A binder at this site on ribosome-binding factor A from Chloroflexota faced a problem of mixed chemistry. An acidic loop (glutamates and an aspartate) lay beside a helical stretch rich in arginine and lysine, with a phenylalanine among the charges. One small surface had to accommodate both signs of charge and some nonpolar area as well. All structures and binding effects described here were predicted by computer, and none was measured in a laboratory.

The target sequence: MVERIKTILSELLLREIEDPRLQQVTITDVKLDNEISYANIYVNALGDENRRQEVMAGLERAKGFLRRELGKRIRVRSVPALIFHWDATLEYGERINRLIDSLDIPPETEDDRDEFEPDELD

The starting binder, a 126-residue nanobody: EVQLQASGGGLVQAGGSLRLSCAASGRTSSIFSTAWFRQAPGKEREFVTAIDVEIGARSYTDSVKGRFTISRDNAKNTVYLEMNSLKPEDTAVYYCATTTDDLDYYDYDEKNFDYWGQGTQVTVSS

This is the structural model for those sequences.
């Protein structure tokens, strides 16, 4: 069930909503309670605190649509209510990218040859 | 207090394309979603597709997904239905309708739509 919900909501966000606040948003995890009354949806997108606020507001605006489309696809007796949470693990990825940039590492080549890699792996 | 004008119907051969328009007038700022329904002869009216006019969220019935595309032009208060790869079973009178409320998690039931346009005929010949 969790994987179906994650897949369905990810597809809806990718293909069926044109709200700029919801572009390039990733669902990172879904957790259900035992009775499937609530679906806790964890999300992330690249950006700062303003981006986080935009995403969360857009999700709240789209909540009715997302729940409606989910219900049509999973065909359960009662569709879980959606609760959205920001997943801060993207901040970790941004720190890694900034560290790479500060190390002045050249862009990797398309070739798999090894003359370049010993210097990059340090 | 919303008026809807559907247009763009016609006769087309199977595999062809048509574009329907639903132009809204009156209190258009109250529109939440616009939908297309269709009714084939001797059948009940059925949901085809809908769009939330603010956020562009789109829903399709399974039989048209991948062939039909709904879109909006909010500056013109108009919703479009691009119909491609048309089949004889798509033959119907097409109606546009609007709701002023978010329909929450219920299906797009025609009873939940507040304003209806007159139909436009689409006929697909083999």

Residues are numbered sequentially along each chain, not by an antibody scheme. At the start, the binder's CDR2 spanned the target's acidic loop and helix, F32 of CDR1 lay against target R61, and CDR3 reached target R67 and R68. Each variant was made from the baseline, the best design up to that point, and compared with it.

A57→D replaced a CDR2 alanine that rested against target F65. The computed result was much weaker binding, and no reliable pose emerged. A carboxylate probably fared badly where a methyl group had met an aromatic ring, since it would shed water without gaining a charged partner. The starting design remained the baseline.

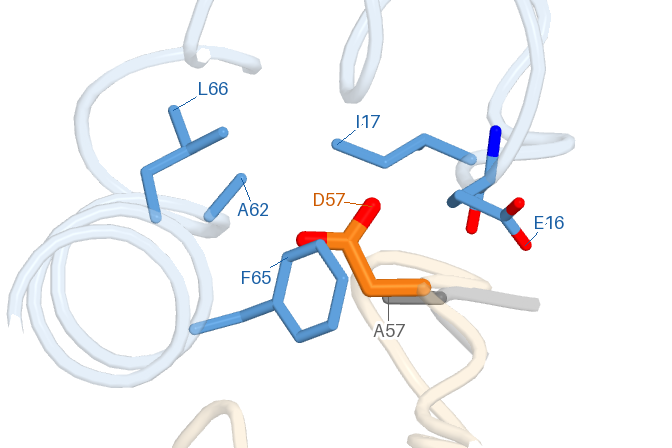
A57→D laid onto the earlier pose near target E16, I17, A62, F65 and L66, with the old side chain gray, the new one orange and target residues blue. The close-ups each come from a single predicted structure, whose polar contacts are dashed; the discussion ignores those that don't recur across predictions.

Y105→T changed a CDR3 tyrosine that lay against target R67. As a result, predicted affinity increased. The threonine only grazed target R68, but the backbone of binder L103 gained a hydrogen bond to that arginine. Removing the bulky ring may have let the loop settle more favorably. This variant became the baseline.

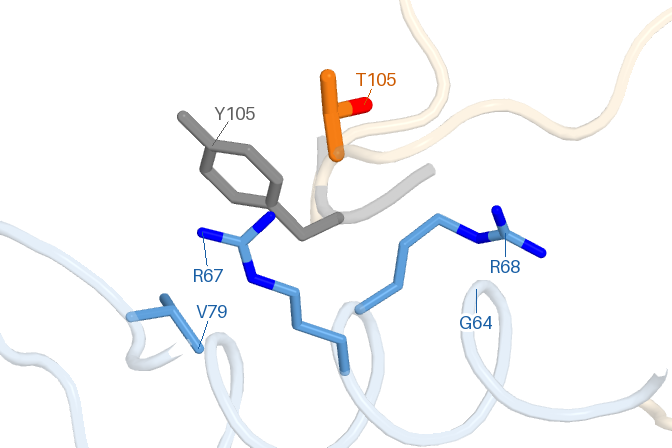
Y105→T with target G64, R67, R68 and V79.

D52→P/G56→K/T105→D altered an aspartate paired with target R61, a glycine skimming target E16 to E18, and the new threonine near target R68. Against the baseline, modelled affinity was far lower, with no dependable pose. Proline removed a salt bridge, and lysine may have crowded a tight turn in CDR2, but the effects could not be separated. The variant was dropped.

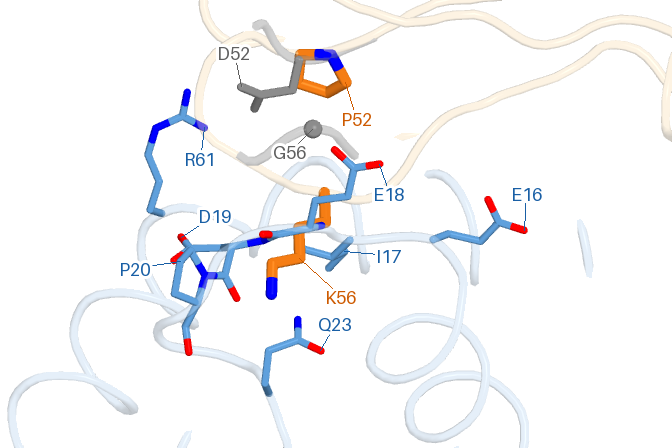
G56→K and D52→P laid onto the earlier pose near target E16 to P20, Q23 and R61.

Y106→Q exchanged a CDR3 tyrosine that leaned on target V79. Computed binding was essentially unaltered. The glutamine's backbone hydrogen-bonded to target R68, while binder S59 lost its bond to target K72 and binder L103 no longer nestled against R68. Gains and losses seemed to cancel, and the baseline stood.

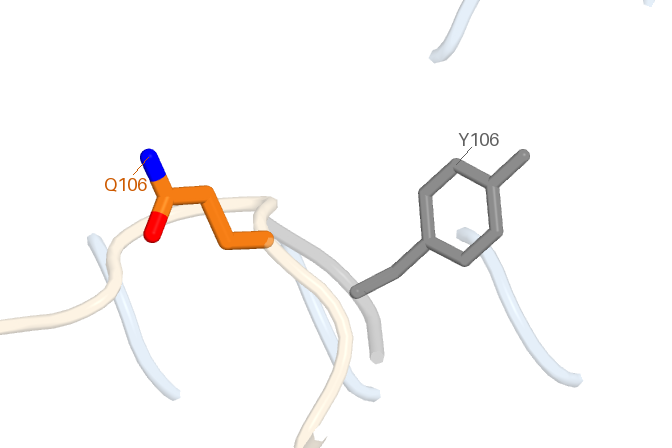
Y106→Q, with the old binder laid onto the new pose and no target residue close enough to draw.

T100→L/L103→V/Y106→Q combined that substitution with others in CDR3. T100 had no lasting target contact, whereas L103 met target R68 through both packing and a backbone hydrogen bond. Predicted affinity held, so the baseline was kept. L100 still had no steady partner, V103 retained the backbone bond, and Q106 only brushed R68. A main-chain bond can survive a change of side chain, which may explain the tolerance at 103.

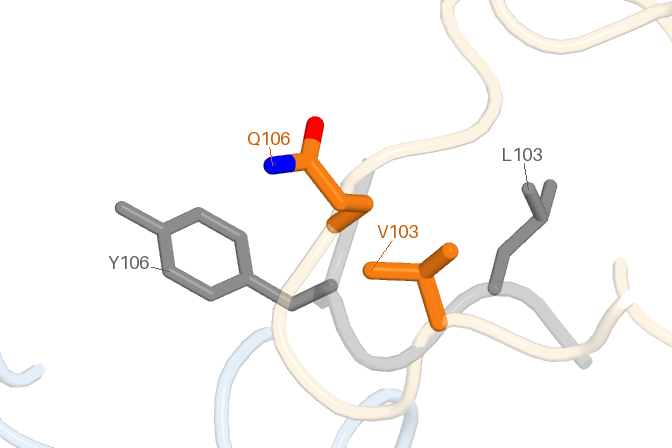
Y106→Q and L103→V, with the old binder laid onto the new pose and no target residue close enough to draw.

D52→F/R58→Y/D104→T/Y106→E reached into both loops. D52 paired with target R61, while R58 formed salt bridges with target E16 and E18 and hydrogen bonds to the backbone of R15 and E16. D104 lightly touched target G64, R67 and R68, and Y106 lay on V79. This variant's modelled affinity fell far below the baseline's, and it was set aside.

F52 now rested on target F65, and E106 gained a salt bridge to R67 and a backbone bond to R68, but Y58 made only glancing contacts and T104 no steady ones. Binder R72 and D102 also lost their salt bridges to target E18 and R68, respectively. The new contacts apparently could not repay the loss of so much charge pairing.

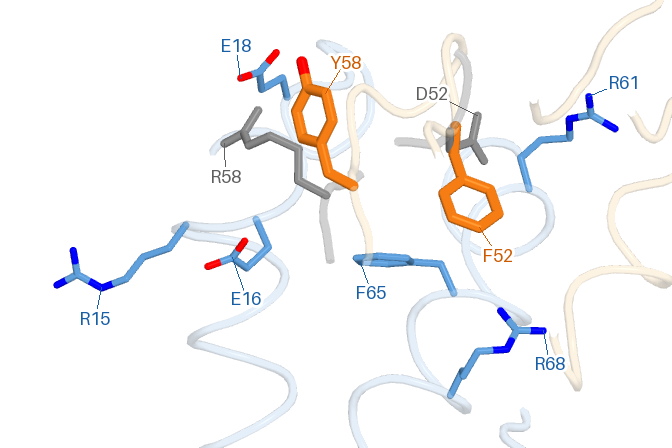
R58→Y and D52→F with target R15, E16, E18, R61, F65 and R68.

F32→I/D52→E/A57→L/S59→P changed the binder's F32 and D52, both on target R61, along with A57 on target F65 and S59, which hydrogen-bonded to target E69 and K72. The calculation gave much weaker binding and no trustworthy pose. Leucine may have been too large, and proline lacked the serine's hydroxyl, though neither was tested alone. Nothing was carried forward.

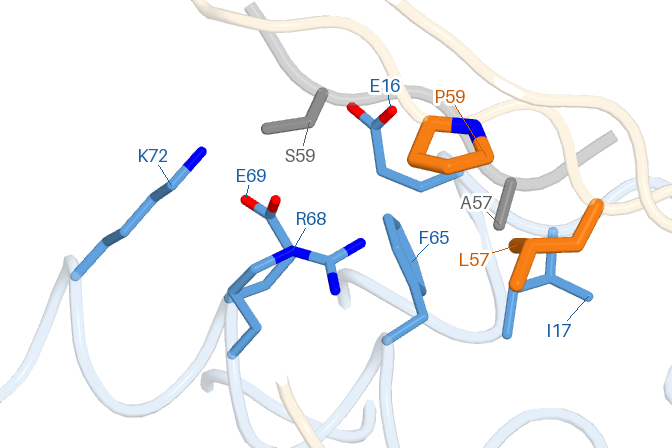
A57→L and S59→P with target E16, I17, F65, R68, E69 and K72.

I55→S replaced a CDR2 isoleucine that fitted among target I17, D19, R61 and A62, with its backbone bonded to that of E18 and D19. As a result, predicted affinity decreased sharply and the pose became uncertain. Serine could in principle make the same backbone bonds, so the likely loss was the nonpolar bulk bridging the target's loop and helix. The isoleucine stayed.

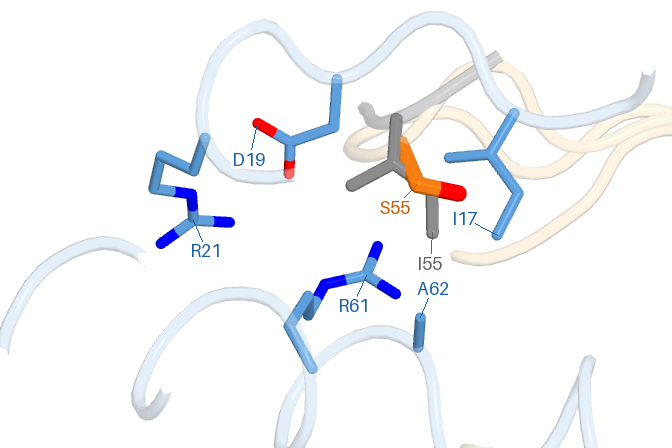
I55→S laid onto the earlier pose near target I17, D19, R21, R61 and A62.

F32→K/I55→S/A57→F/L103→I repeated that substitution while changing the residues that lay on target R61, F65 and R68. Modelled affinity was far lower than the baseline's, and the binder could not be placed with confidence. I55→S had been enough for such a drop alone, so this discarded variant said little about the other substitutions.

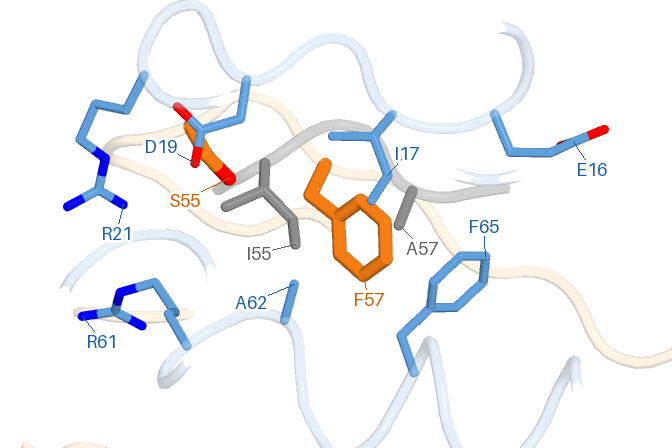
I55→S and A57→F with target E16, I17, D19, R21, R61, A62 and F65.

D52→E/S59→G/D104→E/T105→P altered the aspartate paired with target R61, the serine bonded to target E69 and K72, and neighboring CDR3 residues that grazed target R68. Computed binding was much weaker, without a credible pose, and the baseline was unchanged. Glutamate kept the charge at 52 but lengthened its reach, and glycine removed a hydrogen-bonding group. Either could have mattered, as could the CDR3 changes.

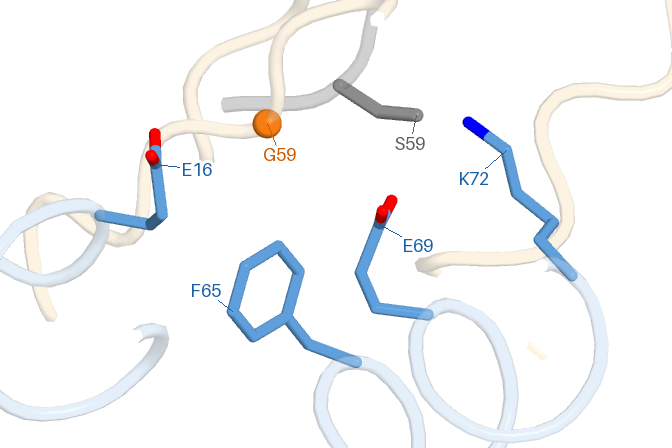
S59→G with target E16, F65, E69 and K72.

L103→V, now alone, shortened the leucine that lay against target R68 and bonded to it through the backbone. Predicted affinity held. V103 had no persistent contact this time, and binder D102 and Y108 lost their salt bridge and hydrogen bond to R68. Binder Y106, however, gained a backbone bond to R68 and settled against target F65. CDR3 seemed able to trade one set of contacts for another, and the baseline stayed as it was.

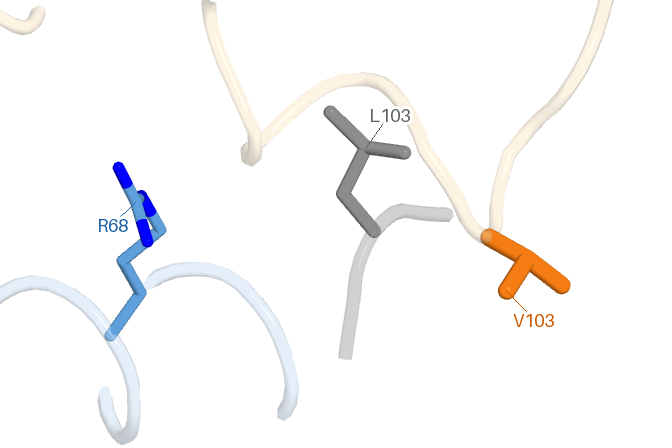
L103→V with target R68.

F32→L/I55→T/D102→T changed the phenylalanine on target R61, the isoleucine between the target's loop and helix, and a CDR3 aspartate paired with target R68. Relative to the baseline, expected affinity was far lower, and no firm pose was found. Threonine is branched like isoleucine but smaller and polar, so the drop was consistent with I55→S, although the other substitutions could have contributed. The variant was not kept.

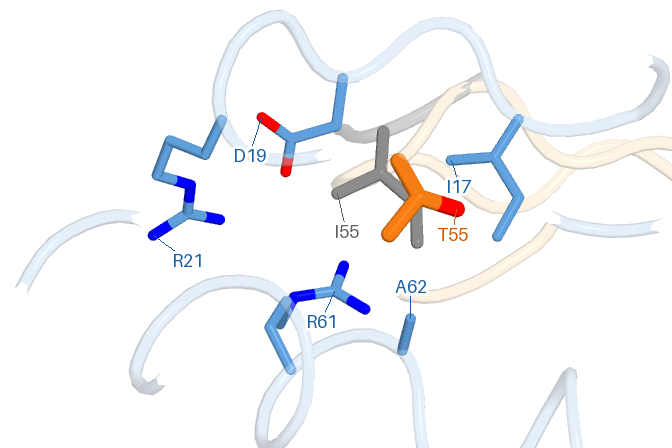
I55→T laid onto the earlier pose near target I17, D19, R21, R61 and A62.

E54→D/L103→M/D104→S/Y108→S shortened a CDR2 glutamate that formed salt bridges with target R21 and R61. It also changed CDR3 residues around target R68, including Y108, which lay against that arginine and hydrogen-bonded to it. The computation returned much weaker binding and no reliable pose. Aspartate may have fallen short of its partners, and serine could not replace the tyrosine's broad face. The baseline was retained.

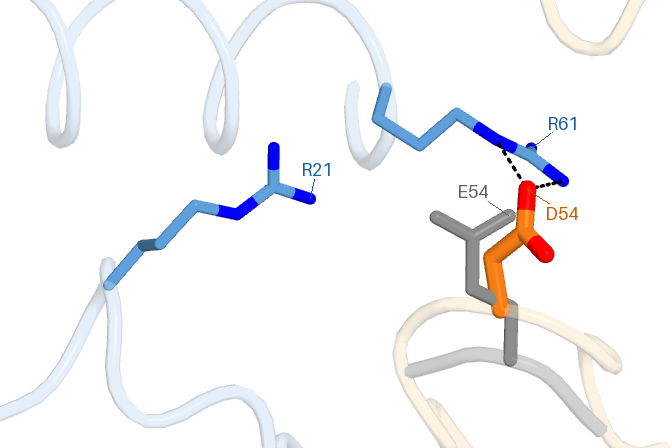
E54→D with target R21 and R61.

Y106→Q/D109→R/K111→E/N112→D replaced the tyrosine on target V79 and a group of CDR3 residues with no steady target contact. As a result, predicted affinity increased, and this became the baseline. Q106 lay against target R68, while binder L103 lost its packing there and Y108 its hydrogen bond. The other new residues found no steady partners. The contacts did not explain the gain. Since Y106→Q alone had been neutral, an indirect effect on loop shape or charge was plausible.

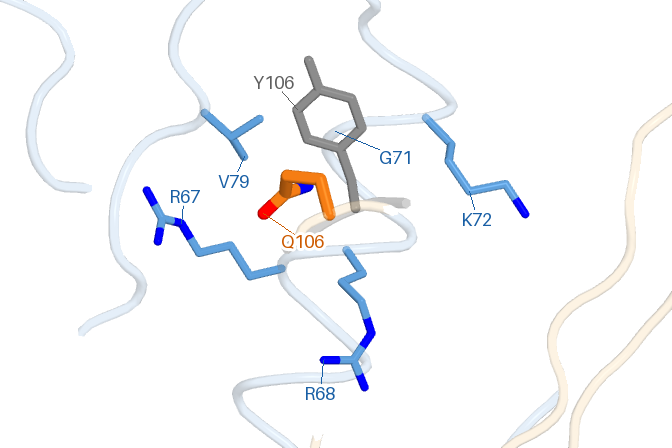
Y106→Q with target R67, R68, G71, K72 and V79.

L103→V/D104→K/E110→P changed the leucine whose backbone bonded to target R68, along with CDR3 acids that had no lasting contact in this baseline. Modelled affinity was higher, and the variant was adopted. V103 kept the backbone bond, Q106 gained a hydrogen bond to the backbone of R68, and Y108 recovered its bond to that arginine. K104 and P110 made no steady contact. Proline may have stiffened the loop usefully, but no single substitution could be credited.

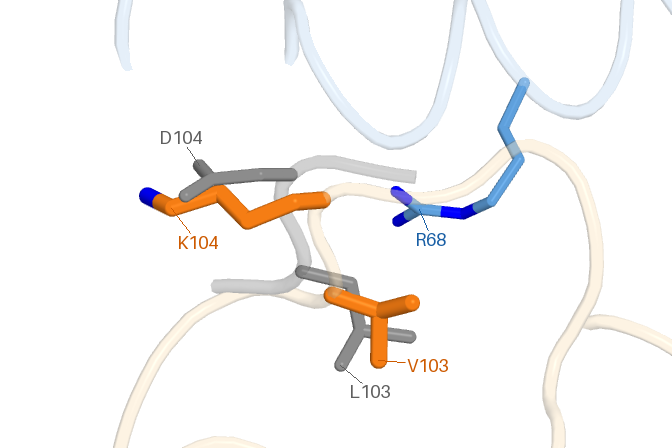
L103→V and D104→K with target R68.

I55→L/G56→R/A57→S/S59→Y rewrote the CDR2 stretch that touched the target's acidic loop and its R61, A62, F65, E69 and K72. Computed binding was much weaker, with no convincing pose, and the baseline stood. Leucine preserved nonpolar character but changed the shape, while arginine and tyrosine added considerable bulk. This closely fitted segment probably could not absorb them all.

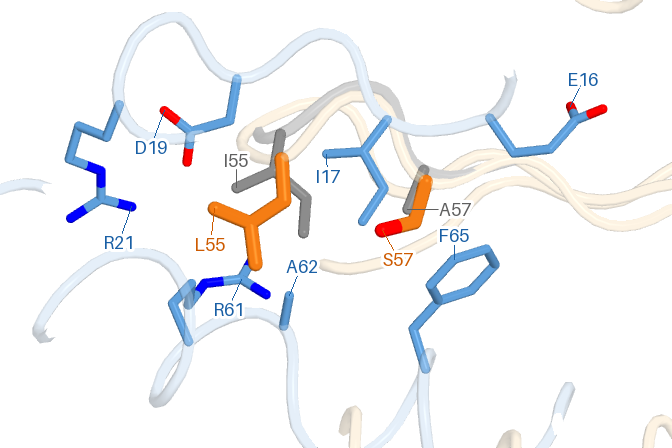
I55→L and A57→S laid onto the earlier pose near target E16, I17, D19, R21, R61, A62 and F65.

The best design overall therefore carried L103→V/D104→K/Y105→T/Y106→Q/D109→R/E110→P/K111→E/N112→D, all in CDR3. It was predicted to bind far better than the starting design, with a confidently modelled interface.

Its sequence: EVQLQASGGGLVQAGGSLRLSCAASGRTSSIFSTAWFRQAPGKEREFVTAIDVEIGARSYTDSVKGRFTISRDNAKNTVYLEMNSLKPEDTAVYYCATTTDDVKTQDYRPEDFDYWGQGTQVTVSS

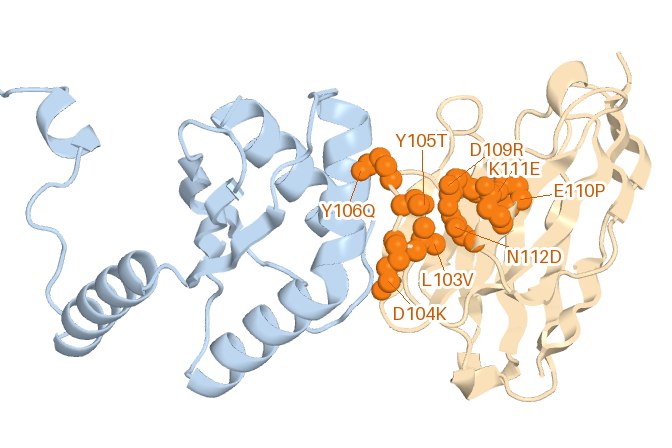
The whole final complex, with the target pale blue, the binder pale orange and the side chains that differ from the start shown as orange spheres.

The predictions favored keeping CDR2 intact as the anchor. The clearest preferences, each supported by a single substitution, were for nonpolar bulk at binder I55 between the target's loop and helix, and for alanine over an acid at binder 57 against target F65. The best design also met target R61 with the acids D52 and E54 and the ring of F32. It met the acidic loop with R58 and framework R72, and target E69 and K72 with the small hydroxyl side chain of S59. Those assignments were less certain, resting on modelled contacts and combined substitutions.

CDR3 offered the room for change. The favored loop had threonine in place of tyrosine at 105 and surrounded target R68 with the acid D102, the backbone of V103, the amide of Q106 and the ring and hydroxyl of Y108. The predictions argued against a small polar residue at binder 55, a negative charge beside target F65, and combinations that crowded CDR2 or stripped away its salt bridges.